The target is a bacterial DOPA 4,5-dioxygenase: MMKEDTINIVGFHAHIYFDADNRDAAARVREGLTQFEVQLGRWHDKPIGPHPQAMYQVAFLPDQFGKVVPWLMLNREGLDILIHPETGDDVADHTKHSLWLGEKLELNVEFLRPRTANASLRSIRAQGEGVTPE

The starting antibody Fv, numbered sequentially along each chain: VH: EVQLVESGGGLVQPGRSLRLSCAASGFTFSSYDMNWVRQAPGKGLEWVSGIDSYYGIISYADSVQGRFTISRDNGKNSLYLQMNSLRAEDTALYFCAKESLVLGGGPYMIVWGQGTMVTVSS VL: QSELTQPRSVSGSPGQSVTISCTGSSSNIGNGNDVHWYQQHPGKAPKLLISGNSYRASGVPDRFSGSKSGNTASLTISGLQAEDEADYYCQSYDGNTQREVFGTGTDVTVL

Modelled complex:
Amino acid sequence: MMKEDTINIVGFHAHIYFDADNRDAAARVREGLTQFEVQLGRWHDKPIGPHPQAMYQVAFLPDQFGKVVPWLMLNREGLDILIHPETGDDVADHTKHSLWLGEKLELNVEFLRPRTANASLRSIRAQGEGVTPE
Amino acid sequence: EVQLVESGGGLVQPGRSLRLSCAASGFTFSSYDMNWVRQAPGKGLEWVSGIDSYYGIISYADSVQGRFTISRDNGKNSLYLQMNSLRAEDTALYFCAKESLVLGGGPYMIVWGQGTMVTVSS
Amino acid sequence: QSELTQPRSVSGSPGQSVTISCTGSSSNIGNGNDVHWYQQHPGKAPKLLISGNSYRASGVPDRFSGSKSGNTASLTISGLQAEDEADYYCQSYDGNTQREVFGTGTDVTVL
């Protein structure tokens, strides 16, 4: 089978890139994202893993894509943003499956892990509510 | 049920080595960041080392950098801490801790093991 | 290595409220990273009490509440009960050093 089926997308990540000069913009974007059902990751104030500059991750389920991504298009304040699906193929997800808002950054691909789905997306609704899905 | 069981603690002399193990069950081990946290007798919690599930990034507290090595074996659902050049100040109860899934904030330690005691004394 | 600062001890009578502060820096709490709280009874492993600054873990009574402002987080125990006598630790993430950081710990005594 040569075609990729969208039913295999378990969720999406957005990576909001920033530096010392525009961290305040990243903070405003982060605050605006709280209106959606998203998982906001840690602030990384230095490069980590494949990411070439400071960033934080935003994770969301497919039903949020049509809300989150258009909002980022209008409200990113010039920040560069990587958006990618989670399909179980991390290399493809960060390369041929990726969507960039702003400038496409060069990722350090040597850090990309083997083809395994990111389990963090399965618990998005449970965090903060006191009940973990079974 | 989610369980973490530490082992490998004991009494050792300064300068010697010890290897701690943490056996995990009840969850998909390969999908979660794992940490070692220690507590010296009568003292607070001190983070020792962590290992990321996504990129395999390893980090250490300054006090153990260069002496301790964290590793994981996803095939055996196990986390390890190799402790070399042990010192008296490494005496502590060592906990294995499973991090939360990355969802809406920083990581936190959802599940802790019971700990394994390491005593470094001549 | 950085630590989050907590008072060494606090005490209160049954039914009273106590508040534990947790103070960090602009690179951890002040950079926007969340604060989590753990309860540890003597001889036991720590257990999660509050995550994400203010969200109670499953089974935690609503007399426990958390908040965060600036570089400081607070845990409040209202209606103090005997079983609340324990050590309490806050925890956050330092975005510059990229390491976990725990608070110094607070011994809560119920009088």
């Amino acid at each position: 089978m040569m075609k990729e089926d969208t039913i295999n997308i378990v969720g999406f990540h957005a990576h909001i890139y920033f530096d010392a000069d525009n961290r305040d913009a990243a903070a405003r974007v982060r605050e605006g994202l709280t209106q959606f059902e998203v998982q906001l990751g840690r602030w990384h104030d230095k490069p980590i893993g494949p990411h070439p500059q400071a960033m934080y991750q935003v994770a969301f389920l497919p039903d949020q894509f049509g809300k989150v991504v258009p909002w980022l298009m209008l409200n990113r304040e010039g920040l560069d943003i990587l958006i990618h699906p989670e399909t179980g193929d991390d290399v493809a997800d960060h390369t041929k499956h990726s969507l960039w808002l702003g400038e496409k950054l060069e990722l350090n691909v040597e850090f990309l892990r083997p083809r395994t789905a990111n389990a963090s997306l399965r618990s998005i609704r449970a965090q903060g509510e006191g009940v973990t899905p079974e | 049920e989610v369980q973490l069981v530490e082992s490998g603690g004991g009494l050792v002399q300064p300068g010697r080595s010890l290897r701690l193990s943490c056996a995990a069950s009840g969850f998909t081990f390969s999908s979660y960041d794992m940490n070692w946290v220690r507590q010296a007798p009568g003292k607070g919690l001190e983070w020792v080392s962590g290992i990321d599930s996504y990129y395999g990034i390893i980090s250490y507290a300054d006090s153990v950098q260069g002496r301790f090595t964290i590793s994981r074996d996803n095939g055996k659902n196990s986390l390890y801490l190799q402790m070399n050049s042990l010192r008296a100040e490494d005496t502590a109860l060592y906990f294995c801790a499973k991090e939360s899934l990355v969802l809406g904030g920083g990581p936190y330690m959802i599940v802790w093991g019971q700990g394994t005691m390491v005593t470094v004394s001549s | 290595q950085s630590e989050l600062t907590q008072p060494r001890s606090v005490s209160g009578s049954p039914g009273q409220s106590v508040t534990i502060s947790c103070t960090g820096s602009s690179s951890n709490i002040g950079n926007g990273n969340d604060v989590h709280w753990y309860q540890q009874h003597p001889g036991k492993a720590p257990k999660l009490l509050i995550s994400g600054n203010s969200y109670r873990a499953s089974g935690v009574p609503d007399r426990f509440s958390g908040s965060k402002s600036g570089n400081t987080a607070s845990l409040t125990i209202s209606g103090l009960q005997a079983e609340d006598e324990a050590d309490y630790y806050c925890q956050s993430y330092d975005g510059n050093t990229q390491r976990e950081v725990f608070g110094t710990g607070t011994d809560v005594t119920v009088l």

All structures and effects described here come from computation, not from experiment.

## Mutant 1

Is heavy-chain Y55G/L103I/G104D better, worse, or the same as the starting parent sequence for binding the target?

Prediction: Far worse. In the parent, Tyr55 rests on target Pro50 and hydrogen-bonds to His51, while Leu103 meets target Gln39, Ile124 and Gln127. Losing the tyrosine ring plausibly hurts, but the mutant cannot be placed reliably, and no single mutation can be blamed.

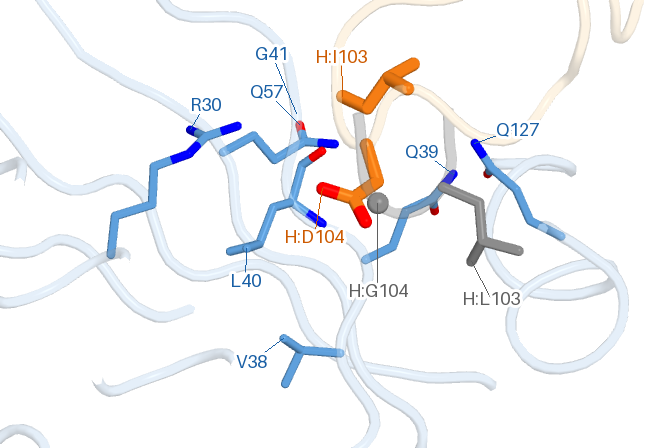
Heavy-chain L103I/G104D is overlaid on the parent pose near target Val38, Gln39 and Gln127, with old side chains gray, new ones orange and target residues blue. The close-ups each come from a single predicted structure, whose polar contacts are dashed; only those that persist from model to model count as bonds in the text.

## Mutant 2

Could heavy-chain Y54N cost the antibody some of its grip?

Prediction: No, the grip stays about as before. Tyr54 only grazes target Arg113, and asparagine only grazes Asp90 and Arg115, so little is lost or gained. The parent sequence stays.

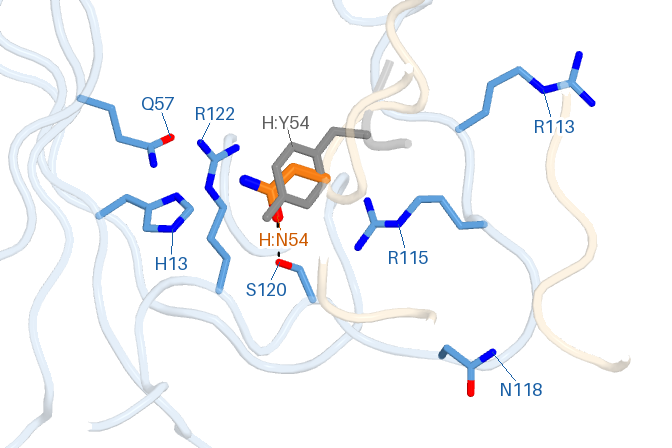
Heavy-chain Y54N is shown with target Arg113 and Arg115.

## Mutant 3

In which direction does heavy-chain S31T/Y54R/G105T shift affinity?

Prediction: Neither; affinity is likely unchanged. Thr31 gains contact with target Thr116 and Ala119, and Arg54 hydrogen-bonds to target His13 and forms salt bridges with Glu86 and Asp90. Thr105 remains peripheral, and the pose shifts. The added contacts do not explain the flat result, and the mutations are dropped.

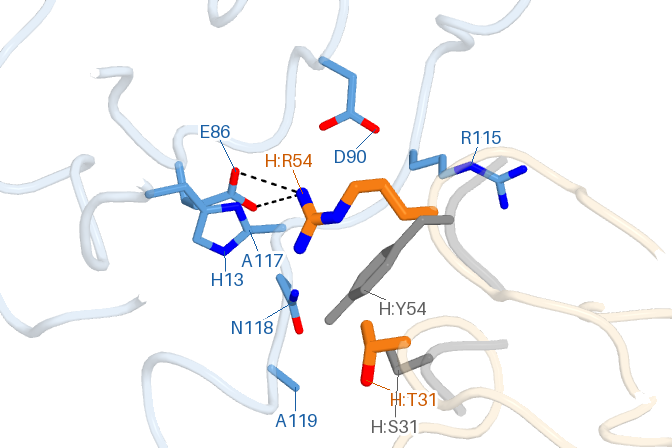
Heavy-chain S31T/Y54R is shown with target His13, Glu86, Asp90 and Ala119.

## Mutant 4

In the model, does heavy-chain Y54D tighten or loosen the complex?

Prediction: Neither; it is about the same. Like tyrosine, aspartate merely brushes the target. The light-chain Asn31 backbone loses its hydrogen bond to target Trp43 at no evident cost. The parent sequence stays.

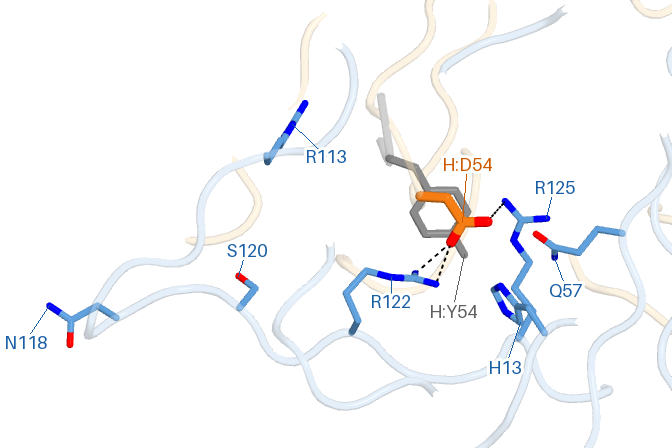
Heavy-chain Y54D is shown with target His13, Gln57 and Arg122.

## Mutant 5

Is heavy-chain Y54W with light-chain N33Y/Q98V better, worse, or the same as the parent sequence?

Prediction: Far worse. The parent's light chain hydrogen-bonds to the target backbone, through Asn33 at Trp43 and Gln98 at Lys46 and Pro47. Valine's side chain cannot make such bonds and tyrosine may be too bulky, although no dependable pose is available to confirm either explanation.

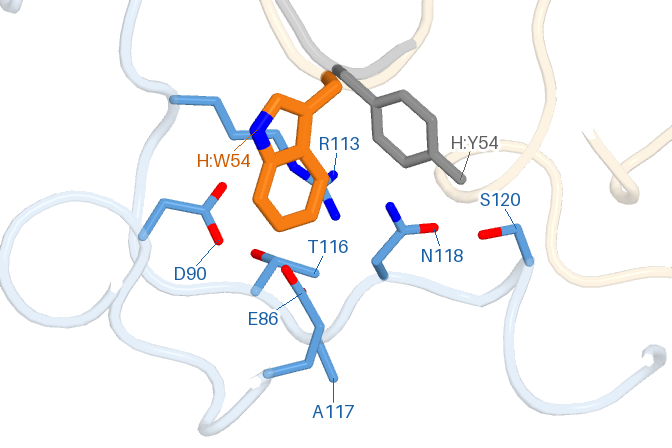
Heavy-chain Y54W is overlaid on the parent pose near target Glu86, Asp90 and Arg113.

## Mutant 6

Could heavy-chain Y54R/Y108T with light-chain N33F weaken the antibody's grip?

Prediction: Yes, the grip loosens greatly. The model finds no convincing placement. Arg54 is tolerated in mutant 3, and Tyr108 hardly reaches target Gln127. Suspicion therefore falls, without proof, on N33F, which removes the amide that bonds to target Trp43.

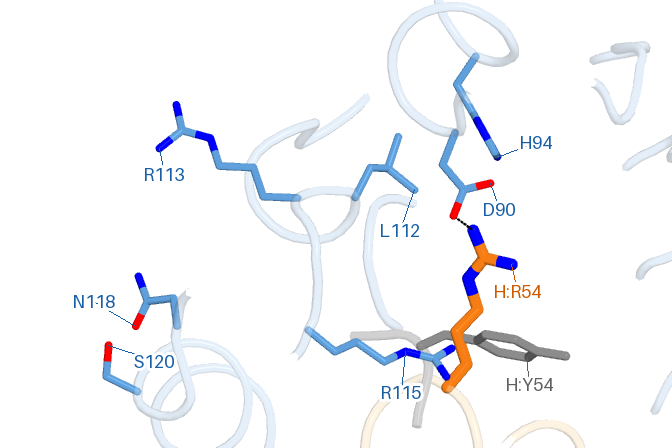
Heavy-chain Y54R is shown with target Asp90, Arg113 and Arg115.

## Mutant 7

Which way does heavy-chain G104N with light-chain G95D/N96H move affinity?

Prediction: Downward; affinity likely drops sharply. Light-chain Gly95 normally pairs backbone to backbone with target Asp45, so an aspartate here could bring crowding and charge repulsion. Gly104 and Asn96 make only faint contact, but with the mutant's pose uncertain, their replacements may also matter.

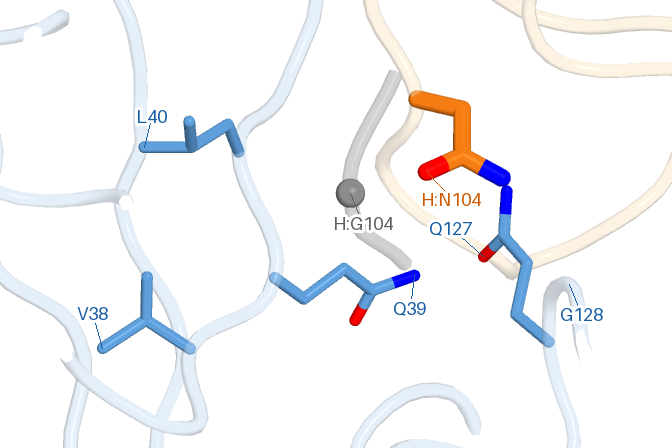
Heavy-chain G104N is overlaid on the parent pose near target Val38, Gln39 and Leu40.

## Mutant 8

Does light-chain N33S/Y55F/E100R tighten or loosen the modelled complex?

Prediction: It loosens the complex severely. No trustworthy pose remains. Glu100 forms a salt bridge with target Arg42 in the parent, and arginine would probably turn that attraction into repulsion. Shortening Asn33 may also cost its bond to target Trp43, whereas light-chain Tyr55 has no stable contact to lose.

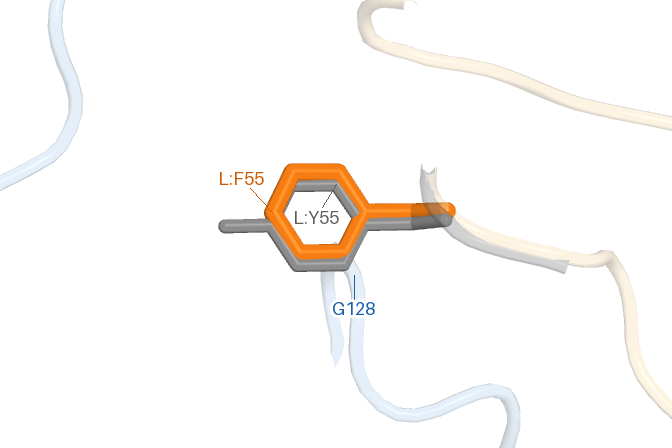
Light-chain Y55F is overlaid on the parent pose near target Gly128.

## Mutant 9

Is heavy-chain Y55M better, worse, or the same as the parent sequence, still the starting antibody?

Prediction: Worse. Methionine still lies against target Pro50 but loses the hydrogen bond to His51. Hydrophobic contact alone seems a poor substitute for a ring bearing a hydroxyl.

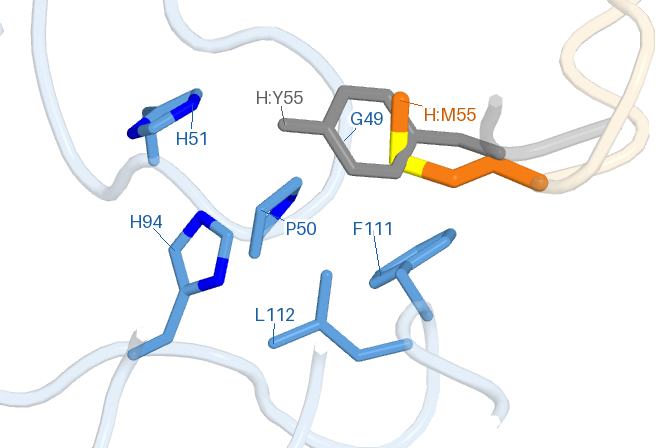
Heavy-chain Y55M is shown with target Pro50 and His51.

## Mutant 10

Could heavy-chain Y54Q cost the antibody some grip?

Prediction: No, the grip tightens greatly. Where tyrosine makes glancing contact, glutamine hydrogen-bonds to target His13 and leans on Arg115. Heavy-chain Tyr32 and Tyr55 gain contact with target Ser120 and His94, respectively, although light-chain Asn31 loses its bond to target Trp43.

Glutamine may offer reach that asparagine and aspartate lack, without arginine's size and charge. The His13 bond alone is an unlikely explanation, since mutant 3 makes it too. Y54Q joins the parent sequence.

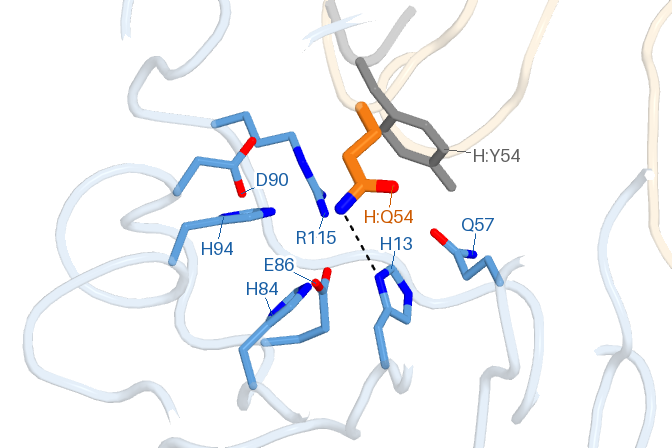
Heavy-chain Y54Q is shown with target His13, Glu86 and Arg115.

## Mutant 11

In which direction does heavy-chain Y32R/Y55L/L101I shift affinity?

Prediction: Downward; affinity likely drops. Leu55 keeps contact with target Pro50 but gives up hydrogen bonds to His51, His94 and Arg113. Arg32 trades tyrosine's packing and hydrogen bonds for a salt bridge with target Glu129, while Ile101 still meets target Gln39. The pose shifts, and heavy-chain Gln54 leaves target Arg115. The loss of Tyr55 echoes mutant 9, but its share is not isolated.

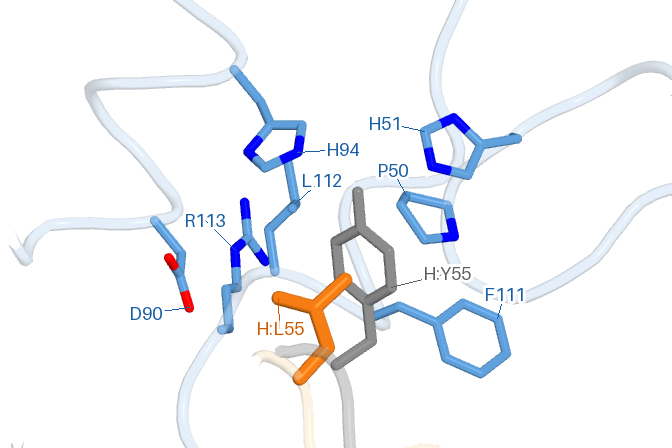
Heavy-chain Y55L is shown with target Pro50, His51 and His94.

## Mutant 12

In the model, does heavy-chain S53E tighten or loosen the complex?

Prediction: It loosens the complex. Glutamate forms a salt bridge with target Arg115, which serine only skims. However, heavy-chain Gly105 loses its backbone bond to target Leu40, and heavy-chain Ile110 leaves target Glu129. These losses may outweigh the new charge pair.

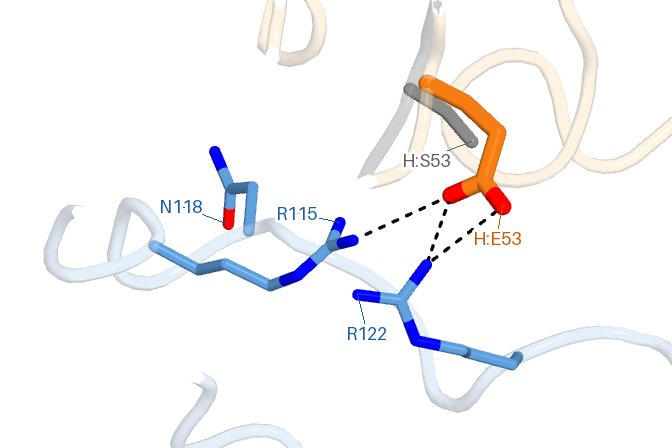
Heavy-chain S53E is shown with target Arg115, Asn118 and Arg122.

## Mutant 13

Is heavy-chain S31T/L101W/I110G better, worse, or the same as the parent sequence?

Prediction: Better. Leu101 contacts only target Gln39, whereas tryptophan's broad ring also covers Leu40, Gly41 and Ile124. Thr31 adds packing against target Thr116 and Ala119 and a hydrogen bond to the latter's backbone. Together these gains appear to outweigh position 110's lost contact with target Glu129 and heavy-chain Tyr55's lost bond to target Arg113. All three mutations are carried forward.

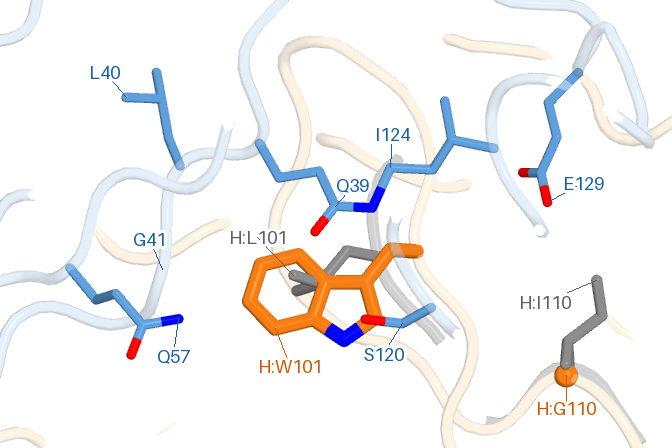
Heavy-chain L101W/I110G is shown with target Gln39, Leu40, Gly41, Ile124 and Glu129.

## Mutant 14

Could heavy-chain T31W/W101N with light-chain N31F weaken the grip?

Prediction: No, it stays about as before. Heavy-chain Trp31 loses the bond to target Ala119, and Asn101 engages only target Gln39. Meanwhile, light-chain Phe31 swaps hydrogen bonds for packing against target Phe18, Arg23, Trp43 and Asp45, and bonds to target Arg113 and Lys46 appear elsewhere. Gains and losses may cancel, and the parent sequence stays.

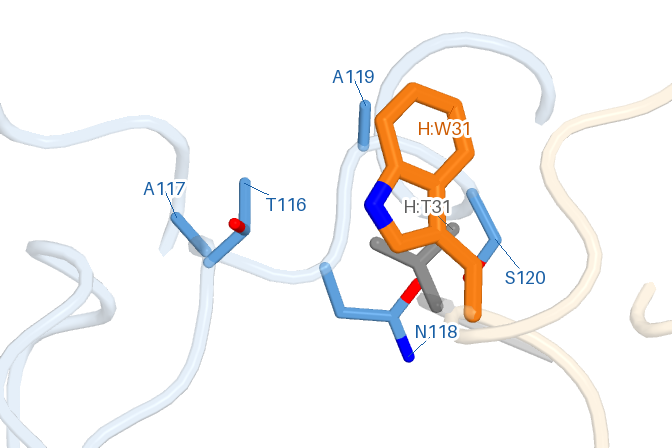
Heavy-chain T31W is shown with target Thr116, Asn118 and Ala119.

## Mutant 15

Which way does light-chain N31G move affinity?

Prediction: Upward; affinity likely rises. Glycine keeps the backbone hydrogen bond to target Arg23 but drops the side-chain bond to Asp45. The light-chain Asn96 backbone gains a bond to target Lys46, as it also does in mutant 14, so contacts explain the gain only partly. Glycine may let the loop settle more comfortably. N31G joins the parent sequence.

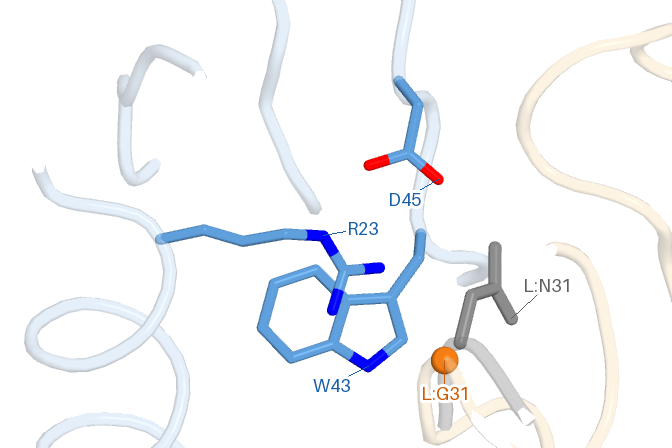
Light-chain N31G is shown with target Arg23, Trp43 and Asp45.

## Mutant 16

Does heavy-chain L103Q with light-chain A57L/Q98E tighten or loosen the modelled complex?

Prediction: It loosens the complex. Gln103 keeps leucine's contact with target Glu37, and Leu57 gains packing against target Glu129 and Val131. Glu98, however, bonds to target His44 instead of the Lys46 backbone. Light-chain Tyr93 loses its own bond to His44, and heavy-chain Gly105 loses its bond to target Leu40. Disturbing this network may cost more than the packing earns.

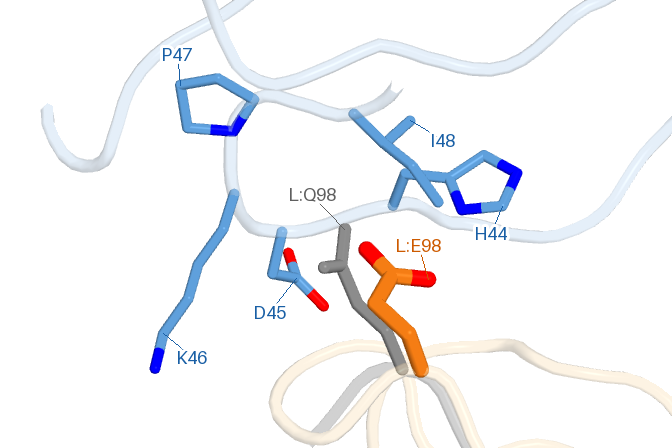
Light-chain Q98E is shown with target His44, Lys46 and Ile48.

## What the predictions favor

The best design is mutant 15, predicted to bind far better than the start. It carries heavy-chain S31T/Y54Q/L101W/I110G and light-chain N31G.

Its sequence: VH: EVQLVESGGGLVQPGRSLRLSCAASGFTFSTYDMNWVRQAPGKGLEWVSGIDSQYGIISYADSVQGRFTISRDNGKNSLYLQMNSLRAEDTALYFCAKESWVLGGGPYMGVWGQGTMVTVSS VL: QSELTQPRSVSGSPGQSVTISCTGSSSNIGGGNDVHWYQQHPGKAPKLLISGNSYRASGVPDRFSGSKSGNTASLTISGLQAEDEADYYCQSYDGNTQREVFGTGTDVTVL

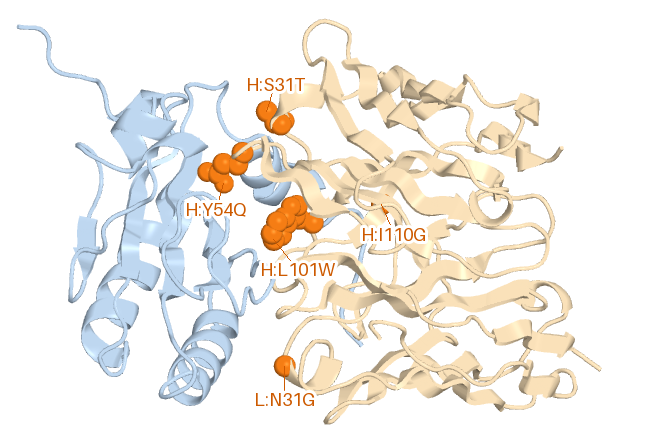
The final complex is shown with the target pale blue, the antibody pale orange and side chains that differ from the start as orange spheres.

On the heavy chain, the predictions favor a neutral amide with enough reach at position 54, which in the final model bonds to target Glu86 and Arg113 and lies against Arg115. Position 55 favors tyrosine, which both packs around target Pro50 and hydrogen-bonds to His51 and His94. Trp101 over target Gln39 to Gly41 is favored as a set with Thr31 and Gly110. Glycines 104 and 105 pair with the backbone of target Val38 and Leu40.

On the light chain, they favor glycine at 31, along with keeping Asn33, Tyr93, Gly95 and Gln98 to hydrogen-bond along target Trp43 to Lys46. Light-chain Glu100 and heavy-chain Glu99 supply negative charge for target Arg42. Support for these retained residues comes from modelled contacts and combined mutations, not single changes.

The predictions argue against replacing heavy-chain Tyr55 or putting glutamate at heavy-chain 53 and, less certainly, against aromatics at light-chain 33 or a positive charge facing target Arg42. A new salt bridge or hydrophobic contact appears to be a poor trade when established hydrogen bonds are lost with little else gained.